User: How does a small helical binder grip a site where acidic side chains, exposed backbone and arginines lie close together? The target is the W2 domain of Dictyostelium discoideum eukaryotic translation initiation factor 5.

Target: EEQDEDDEQEEGQEKESDPVSSISSFLETNPADQELMEKLDSVQEEFGLRSSATSKAAIEALCKNAENTIKFVKTQTALLKKISKRRDGKLGILLGFEELCVKDETLLKSIQGILKNLFDAGILTEENILKWYHQKAKSKVVIKACKDFIAWLETAEEEEEDE

Starting 74-residue minibinder: QALQRFEKYMPIFRRFTEQMAAAAKAGDEEAFLDARQKLLNSIENYLAKVFVELGAQLGVDGDKPFDEFMKLFQ

The predicted pose of the binder on its target:
Amino acid sequence: EEQDEDDEQEEGQEKESDPVSSISSFLETNPADQELMEKLDSVQEEFGLRSSATSKAAIEALCKNAENTIKFVKTQTALLKKISKRRDGKLGILLGFEELCVKDETLLKSIQGILKNLFDAGILTEENILKWYHQKAKSKVVIKACKDFIAWLETAEEEEEDE
Amino acid sequence: QALQRFEKYMPIFRRFTEQMAAAAKAGDEEAFLDARQKLLNSIENYLAKVFVELGAQLGVDGDKPFDEFMKLFQ
Repeated sequence: EEQDEDDEQEEGQEKESDPVSSISSFLETNPADQELMEKLDSVQEEFGLRSSATSKAAIEALCKNAENTIKFVKTQTALLKKISKRRDGKLGILLGFEELCVKDETLLKSIQGILKNLFDAGILTEENILKWYHQKAKSKVVIKACKDFIAWLETAEEEEEDE
Repeated sequence: QALQRFEKYMPIFRRFTEQMAAAAKAGDEEAFLDARQKLLNSIENYLAKVFVELGAQLGVDGDKPFDEFMKLFQ
């Protein structure tokens, strides 16, 4: 073999063509949660991402590796909370699940349950969800699928405002 | 450390600036706008971390001052 070692790239996993693939490859090393947070920082800077896009990519990669998104949401609340604390992380989580639902009709049918779990776990607040729903969500199919949950959220707020 | 953080970000800014220059030379407007957006995102990310670090030194949340600062550019 005549290959020059200087031609070989020792950080092959950092040479993935997009943020989701880069994070997904890193997940194969079974990183600790803090190591994943540091990788997200690295991916954000490598690909020139805004903060919400980094967390969006993290959700996409985590759910790809998990194979069962609903179980992931129920069992990984500590990790999801860490992601939600990143700058614009809560919006990124919502955008990530929106993207997954666009690609997967089974997840689309479950989106209201996913949002309920994230809300109950304290990962997302009513304000986070309503802002995404009314101002940031782009998929009409996902917006329609969330209608009943959004109505529930708005009704619950009215009951809590009673003095 | 501020110097250490700037040294990390300077190669990133240079990389995207070089991508902008290459796209301009090739007449590729889409690649130029994409590289410009990546540069802008990287500058925003750098400044956000600077504000957070300053806030930590002062015992306050740096995200609110950063958000107010960024409104000046919108």

Reply: It has to accommodate both charges and replace the hydrogen bonds to water that polar groups lose on burial. Initially, binder helix 1 meets target Glu45 and Glu46, helix 2 follows the Gly48 to Arg50 loop, and helix 3 reaches Arg87. All structures and binding outcomes here are computed predictions, not measurements.

User: Binder Gln37 grazes target Arg50, Asn45 hydrogen-bonds to Gln44 and the Leu49 backbone, and Asp67 forms a salt bridge with Arg87. Does Gln37→Ile + Asn45→Lys + Asp67→Glu hurt binding?

Reply: Yes, predicted binding suffers greatly, so the start remains the running best. The mutant cannot be placed reliably on the target. Losing the asparagine's hydrogen bonds may matter, but no mutation is isolated.

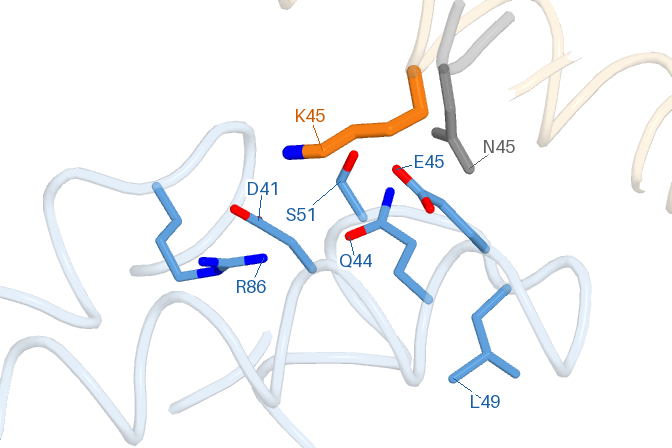
Binder Asn45→Lys near target Gln44, Glu45 and Leu49, with the old side chain gray, the new one orange and target residues blue. The close-ups each come from a single predicted structure, whose polar contacts are dashed; a bond that most other predictions lack is treated as absent in the text.

User: Binder Tyr9 lies against target Glu45 and hydrogen-bonds to it, Ser42 brushes Gly48, and Asp67 pairs with Arg87. Is binding stronger or weaker with Tyr9→Asn + Ser42→Lys + Asp67→Ser?

Reply: Much weaker in the prediction, and the mutant is dropped. No dependable bound arrangement emerges. Shorter side chains might miss their partners, or lysine might crowd the target loop.

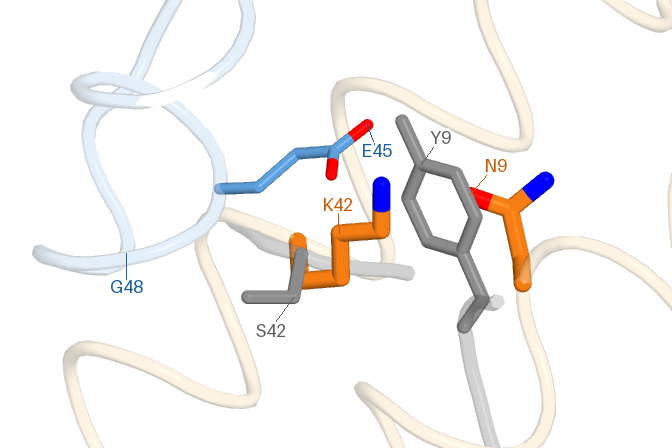
Binder Tyr9→Asn + Ser42→Lys with target Glu45 and Gly48.

User: Binder Glu7 and Lys49 make no lasting target contact, while Asp63 forms a salt bridge with target Arg87. Where does Glu7→Leu + Lys49→Glu + Asp63→Glu stand against the running best?

Reply: Ahead in predicted binding, so all three carry forward. Leu7 and Glu49 have no consistent partner, and Glu63 only grazes target Arg87. Binder Tyr9 loses its hydrogen bond to Glu45, and Asn45 its packing against Gln44. These contacts don't explain the gain.

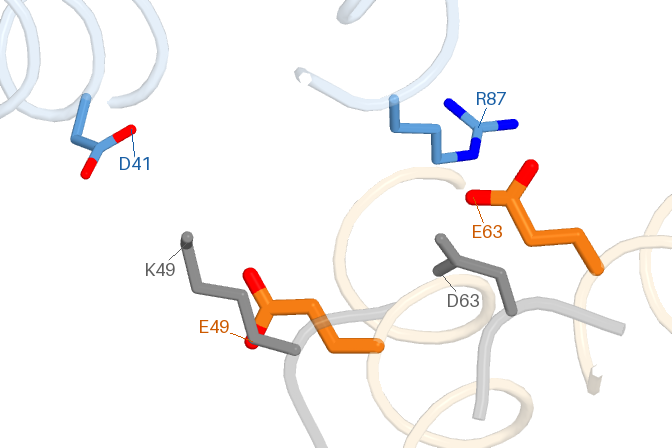
Binder Asp63→Glu + Lys49→Glu with target Asp41 and Arg87.

User: Binder Ala2, early in helix 1, is off the interface. Does Ala2→Ser hurt?

Reply: No, computed binding is essentially unchanged, and alanine stays. Serine also finds no partner. Elsewhere, binder Leu33 meets target Glu1, while binder Glu30 and Asp34 approach like charges in that acidic tail, with no evident net effect.

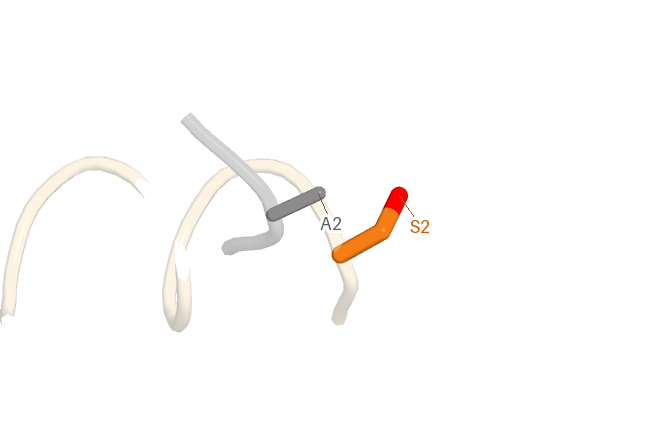
Binder Ala2→Ser, with no target residue close enough to draw.

User: Binder Pro11 in helix 1 has no regular contact either. Stronger or weaker with Pro11→Gly?

Reply: Stronger, as modelled, and this becomes the running best. Glycine adds no contact. Proline lacks the backbone NH that a helix uses for hydrogen bonding, so removing it may let this stretch settle better against the target.

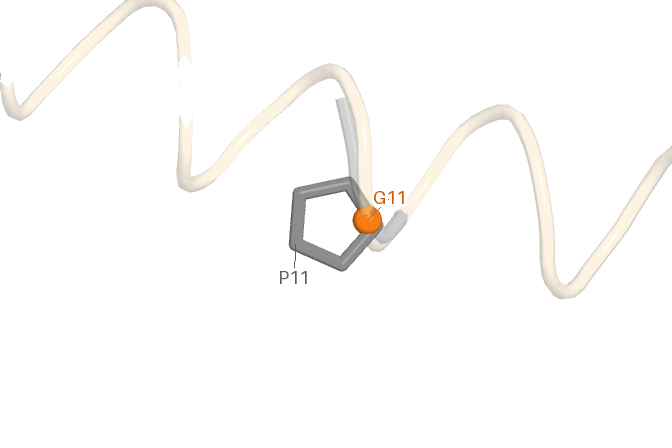
Binder Pro11→Gly, with no target residue within drawing range.

User: Binder Arg15 now hydrogen-bonds to the backbone of target Glu45 and Glu46. Where does Arg15→Lys stand?

Reply: Level with the running best in predicted binding, so arginine remains. Lysine keeps only the Glu46 bond, and binder Asn41 gains packing against target Gly48. Either positively charged donor seems adequate.

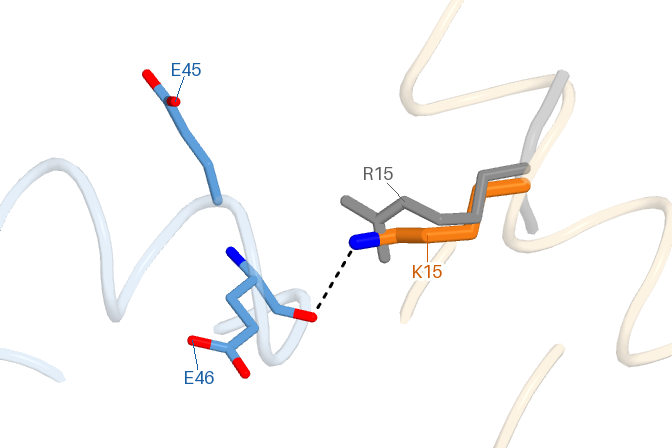
Binder Arg15→Lys beside target Glu45 and Glu46.

User: Binder Asn45 in helix 2 hydrogen-bonds to the target's Leu49 backbone. Is Asn45→Phe harmful?

Reply: Yes, expected binding falls sharply, and asparagine is kept. The ring rests against target Asp41, Gln44 and Glu45, and the binder shifts. Its Tyr9 regains target Glu45, but its Lys8 and Arg15 lose that residue, its Glu49 comes near that like charge, and its Lys38 leaves Phe47. A bulky ring unable to make the backbone bond probably suits this polar spot poorly.

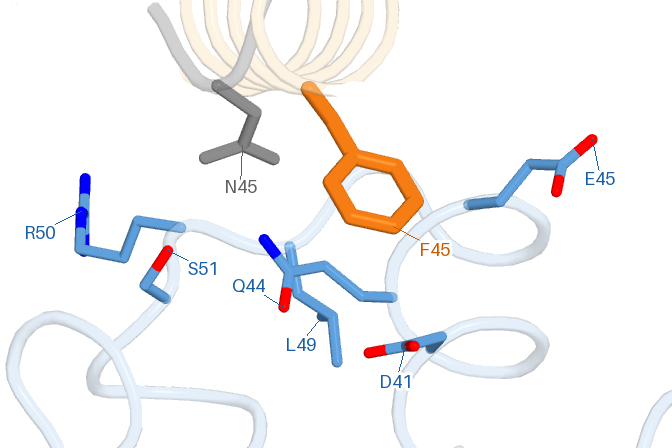
Binder Asn45→Phe among target Asp41, Gln44, Glu45 and Leu49.

User: Binder Leu58 in helix 2 doesn't engage the target. Is the Leu58→Asn mutant stronger or weaker?

Reply: Neither; predicted binding is about equal, and leucine stays. Asparagine is likewise unengaged, and added packing between binder Asn41 and target Gly48 apparently counts for little.

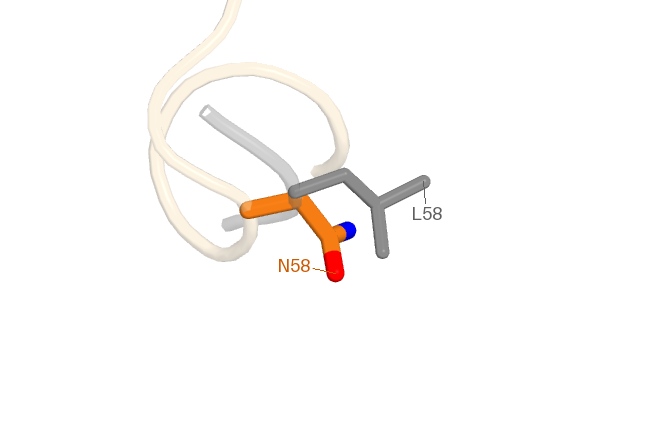
Binder Leu58→Asn, with no target residue near enough to show.

User: Binder Arg15 bonds to the target's Glu45 and Glu46 backbone, Ser42 skims Gly48, and Phe66 leans on Arg87. Where does Arg15→Lys + Ser42→Leu + Phe66→Ser land?

Reply: Far behind in computed binding, so it is discarded. Lys15 holds only target Glu46, while Leu42 and Ser66 lose touch with the target. Binder Phe16 gains packing with Phe47, and Lys25 a salt bridge to Glu1. Since Arg15→Lys alone is neutral, suspicion falls on the other two mutations, perhaps through lost aromatic packing.

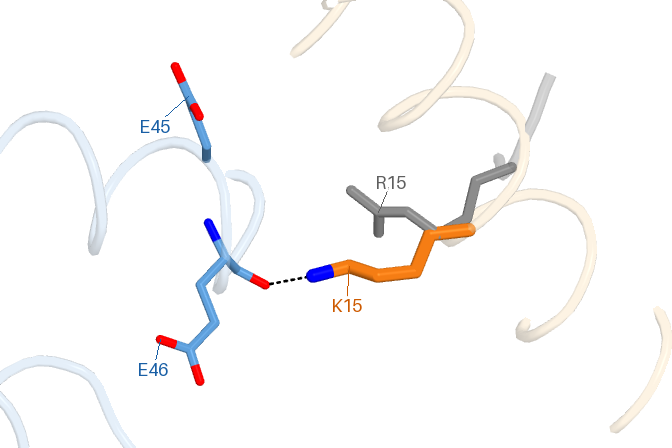
Binder Arg15→Lys in the combined mutant, with target Glu45 and Glu46.

User: Binder Ile12 in helix 1 sits against target Glu45. Does Ile12→Leu cost anything?

Reply: No, modelled binding hardly moves, and isoleucine is retained. Leucine covers the same glutamate, suggesting that either aliphatic shape serves, although binder Arg15 loses its hydrogen bonds to the target backbone.

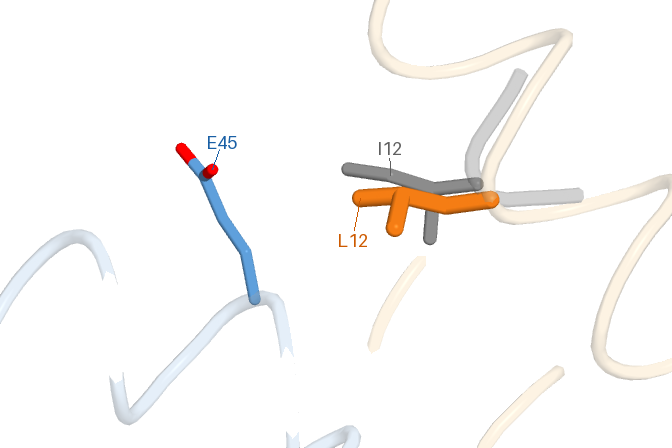
Binder Ile12→Leu next to target Glu45.

User: Binder Ile43 in helix 2 has no persistent target contact. Stronger or weaker with Ile43→Thr?

Reply: Far weaker by prediction, so the running best stands. Threonine has no target partner either, yet the binder moves: helix 1 meets target Glu2 and Gln3, and binder Ala48 leaves Arg87. Isoleucine may support the binder's own core in a way that a smaller, polar residue cannot.

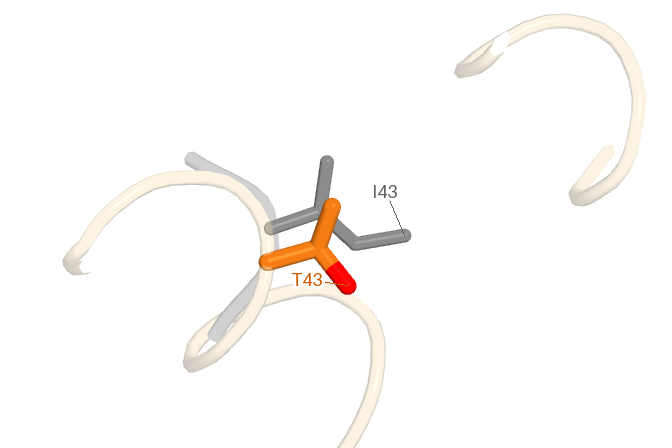
Binder Ile43→Thr, with no target residue close enough to appear.

User: In the running best, binder Glu63 in helix 3 rests on target Arg87. How does Glu63→Tyr compare?

Reply: It is predicted to bind about as well, and glutamate stays. Tyrosine also lies against Arg87, which gains a salt bridge from binder Glu44. A negative charge at binder position 63 thus seems dispensable.

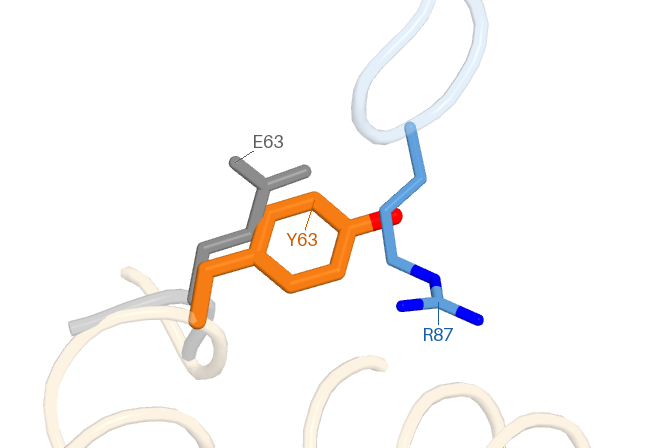
Binder Glu63→Tyr beside target Arg87.

User: Binder Pro65 in helix 3 makes no sustained target contact. Does Pro65→Ala hurt?

Reply: No, it helps predicted binding and joins the running best. Alanine adds no contact, but it favors helices and may steady neighboring Phe66 against target Arg87.

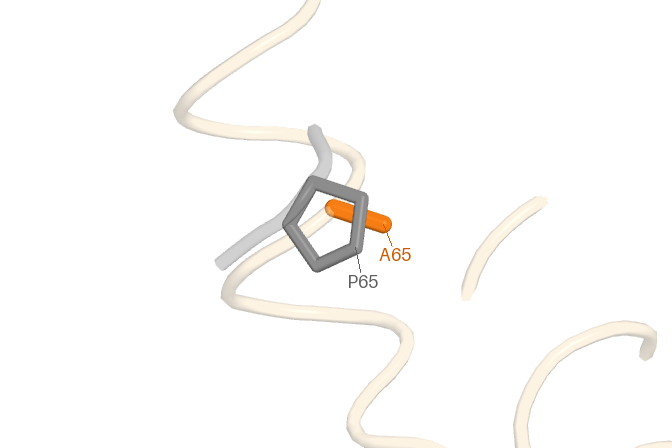
Binder Pro65→Ala, with no target residue in drawing distance.

User: Binder Glu44 in helix 2 has no stable target partner. Does Glu44→Arg make binding stronger or weaker?

Reply: Slightly weaker, as computed, so it isn't kept. The new arginine lies near target Arg50, and repulsion between them plausibly explains the small loss.

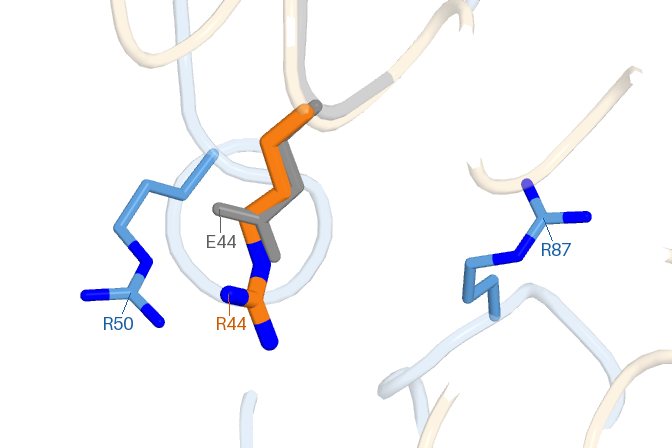
Binder Glu44→Arg with target Arg50 and Arg87.

User: In binder helix 2, Leu33 has no regular contact, Lys38 lies against target Phe47 and Gly48, and Ala48 touches Arg87. Where does Leu33→Tyr + Lys38→Thr + Ala48→Glu stand?

Reply: Far behind the running best in predicted binding, and it is set aside. Tyr33 is unengaged, and Thr38 keeps only target Gly48. Binder Glu48 still touches Arg87 and, like binder Glu44, forms a salt bridge with Arg50, but it sits near target Asp88. Binder Arg15 loses its bond to Glu46, and Asn41 its packing with Leu49. Repulsion and lost contacts may outweigh the new bridges, though the mutations' effects can't be separated.

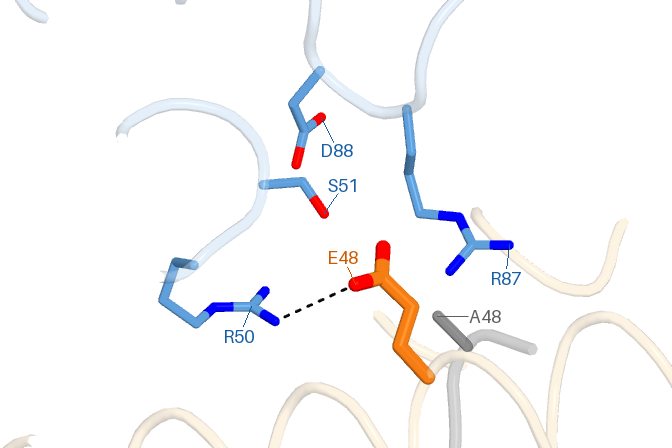
Binder Ala48→Glu among target Arg50, Ser51, Arg87 and Asp88.

User: Which design is best overall?

Reply: The one carrying Glu7→Leu + Pro11→Gly + Lys49→Glu + Asp63→Glu + Pro65→Ala. It is predicted to bind far better than the start, with a confidently modelled interface.

Its sequence: QALQRFLKYMGIFRRFTEQMAAAAKAGDEEAFLDARQKLLNSIENYLAEVFVELGAQLGVDGEKAFDEFMKLFQ

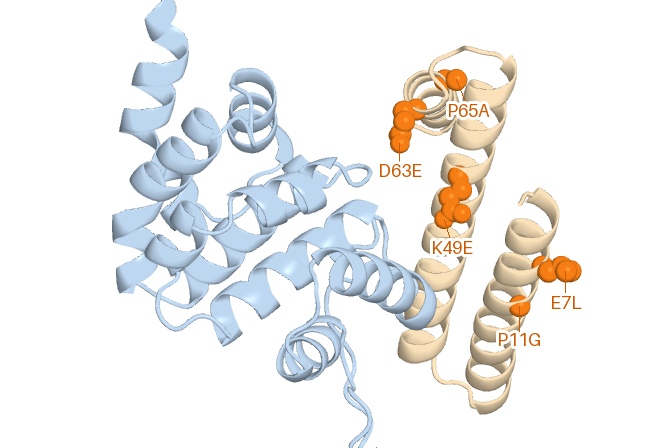
The final complex, with the target pale blue, the binder pale orange and side chains that differ from the start as orange spheres.

User: What does this target want from a binder?

Reply: The predictions favor compact hydrogen-bonding side chains along the target loop: binder Asn41 and Asn45 bond to the backbone of Gly48 and Leu49, flanked by packing from binder Phe16 and the long Lys38. At target Glu45 and Glu46, the binder offers a salt bridge from Lys8, an aliphatic residue at 12, and arginine or lysine at 15. Its small Ala48 and aromatic Phe66 rest against target Arg87.

They also favor replacing the binder's helical prolines at 11 and 65 and keeping hydrophobic Ile43, probably for the sake of its fold. They disfavor a bulky ring at binder position 45 and, mildly, a positive charge at 44. Changes at binder positions 38, 42, 48, 66 and 67 deserve caution, though that evidence comes only from combined mutations.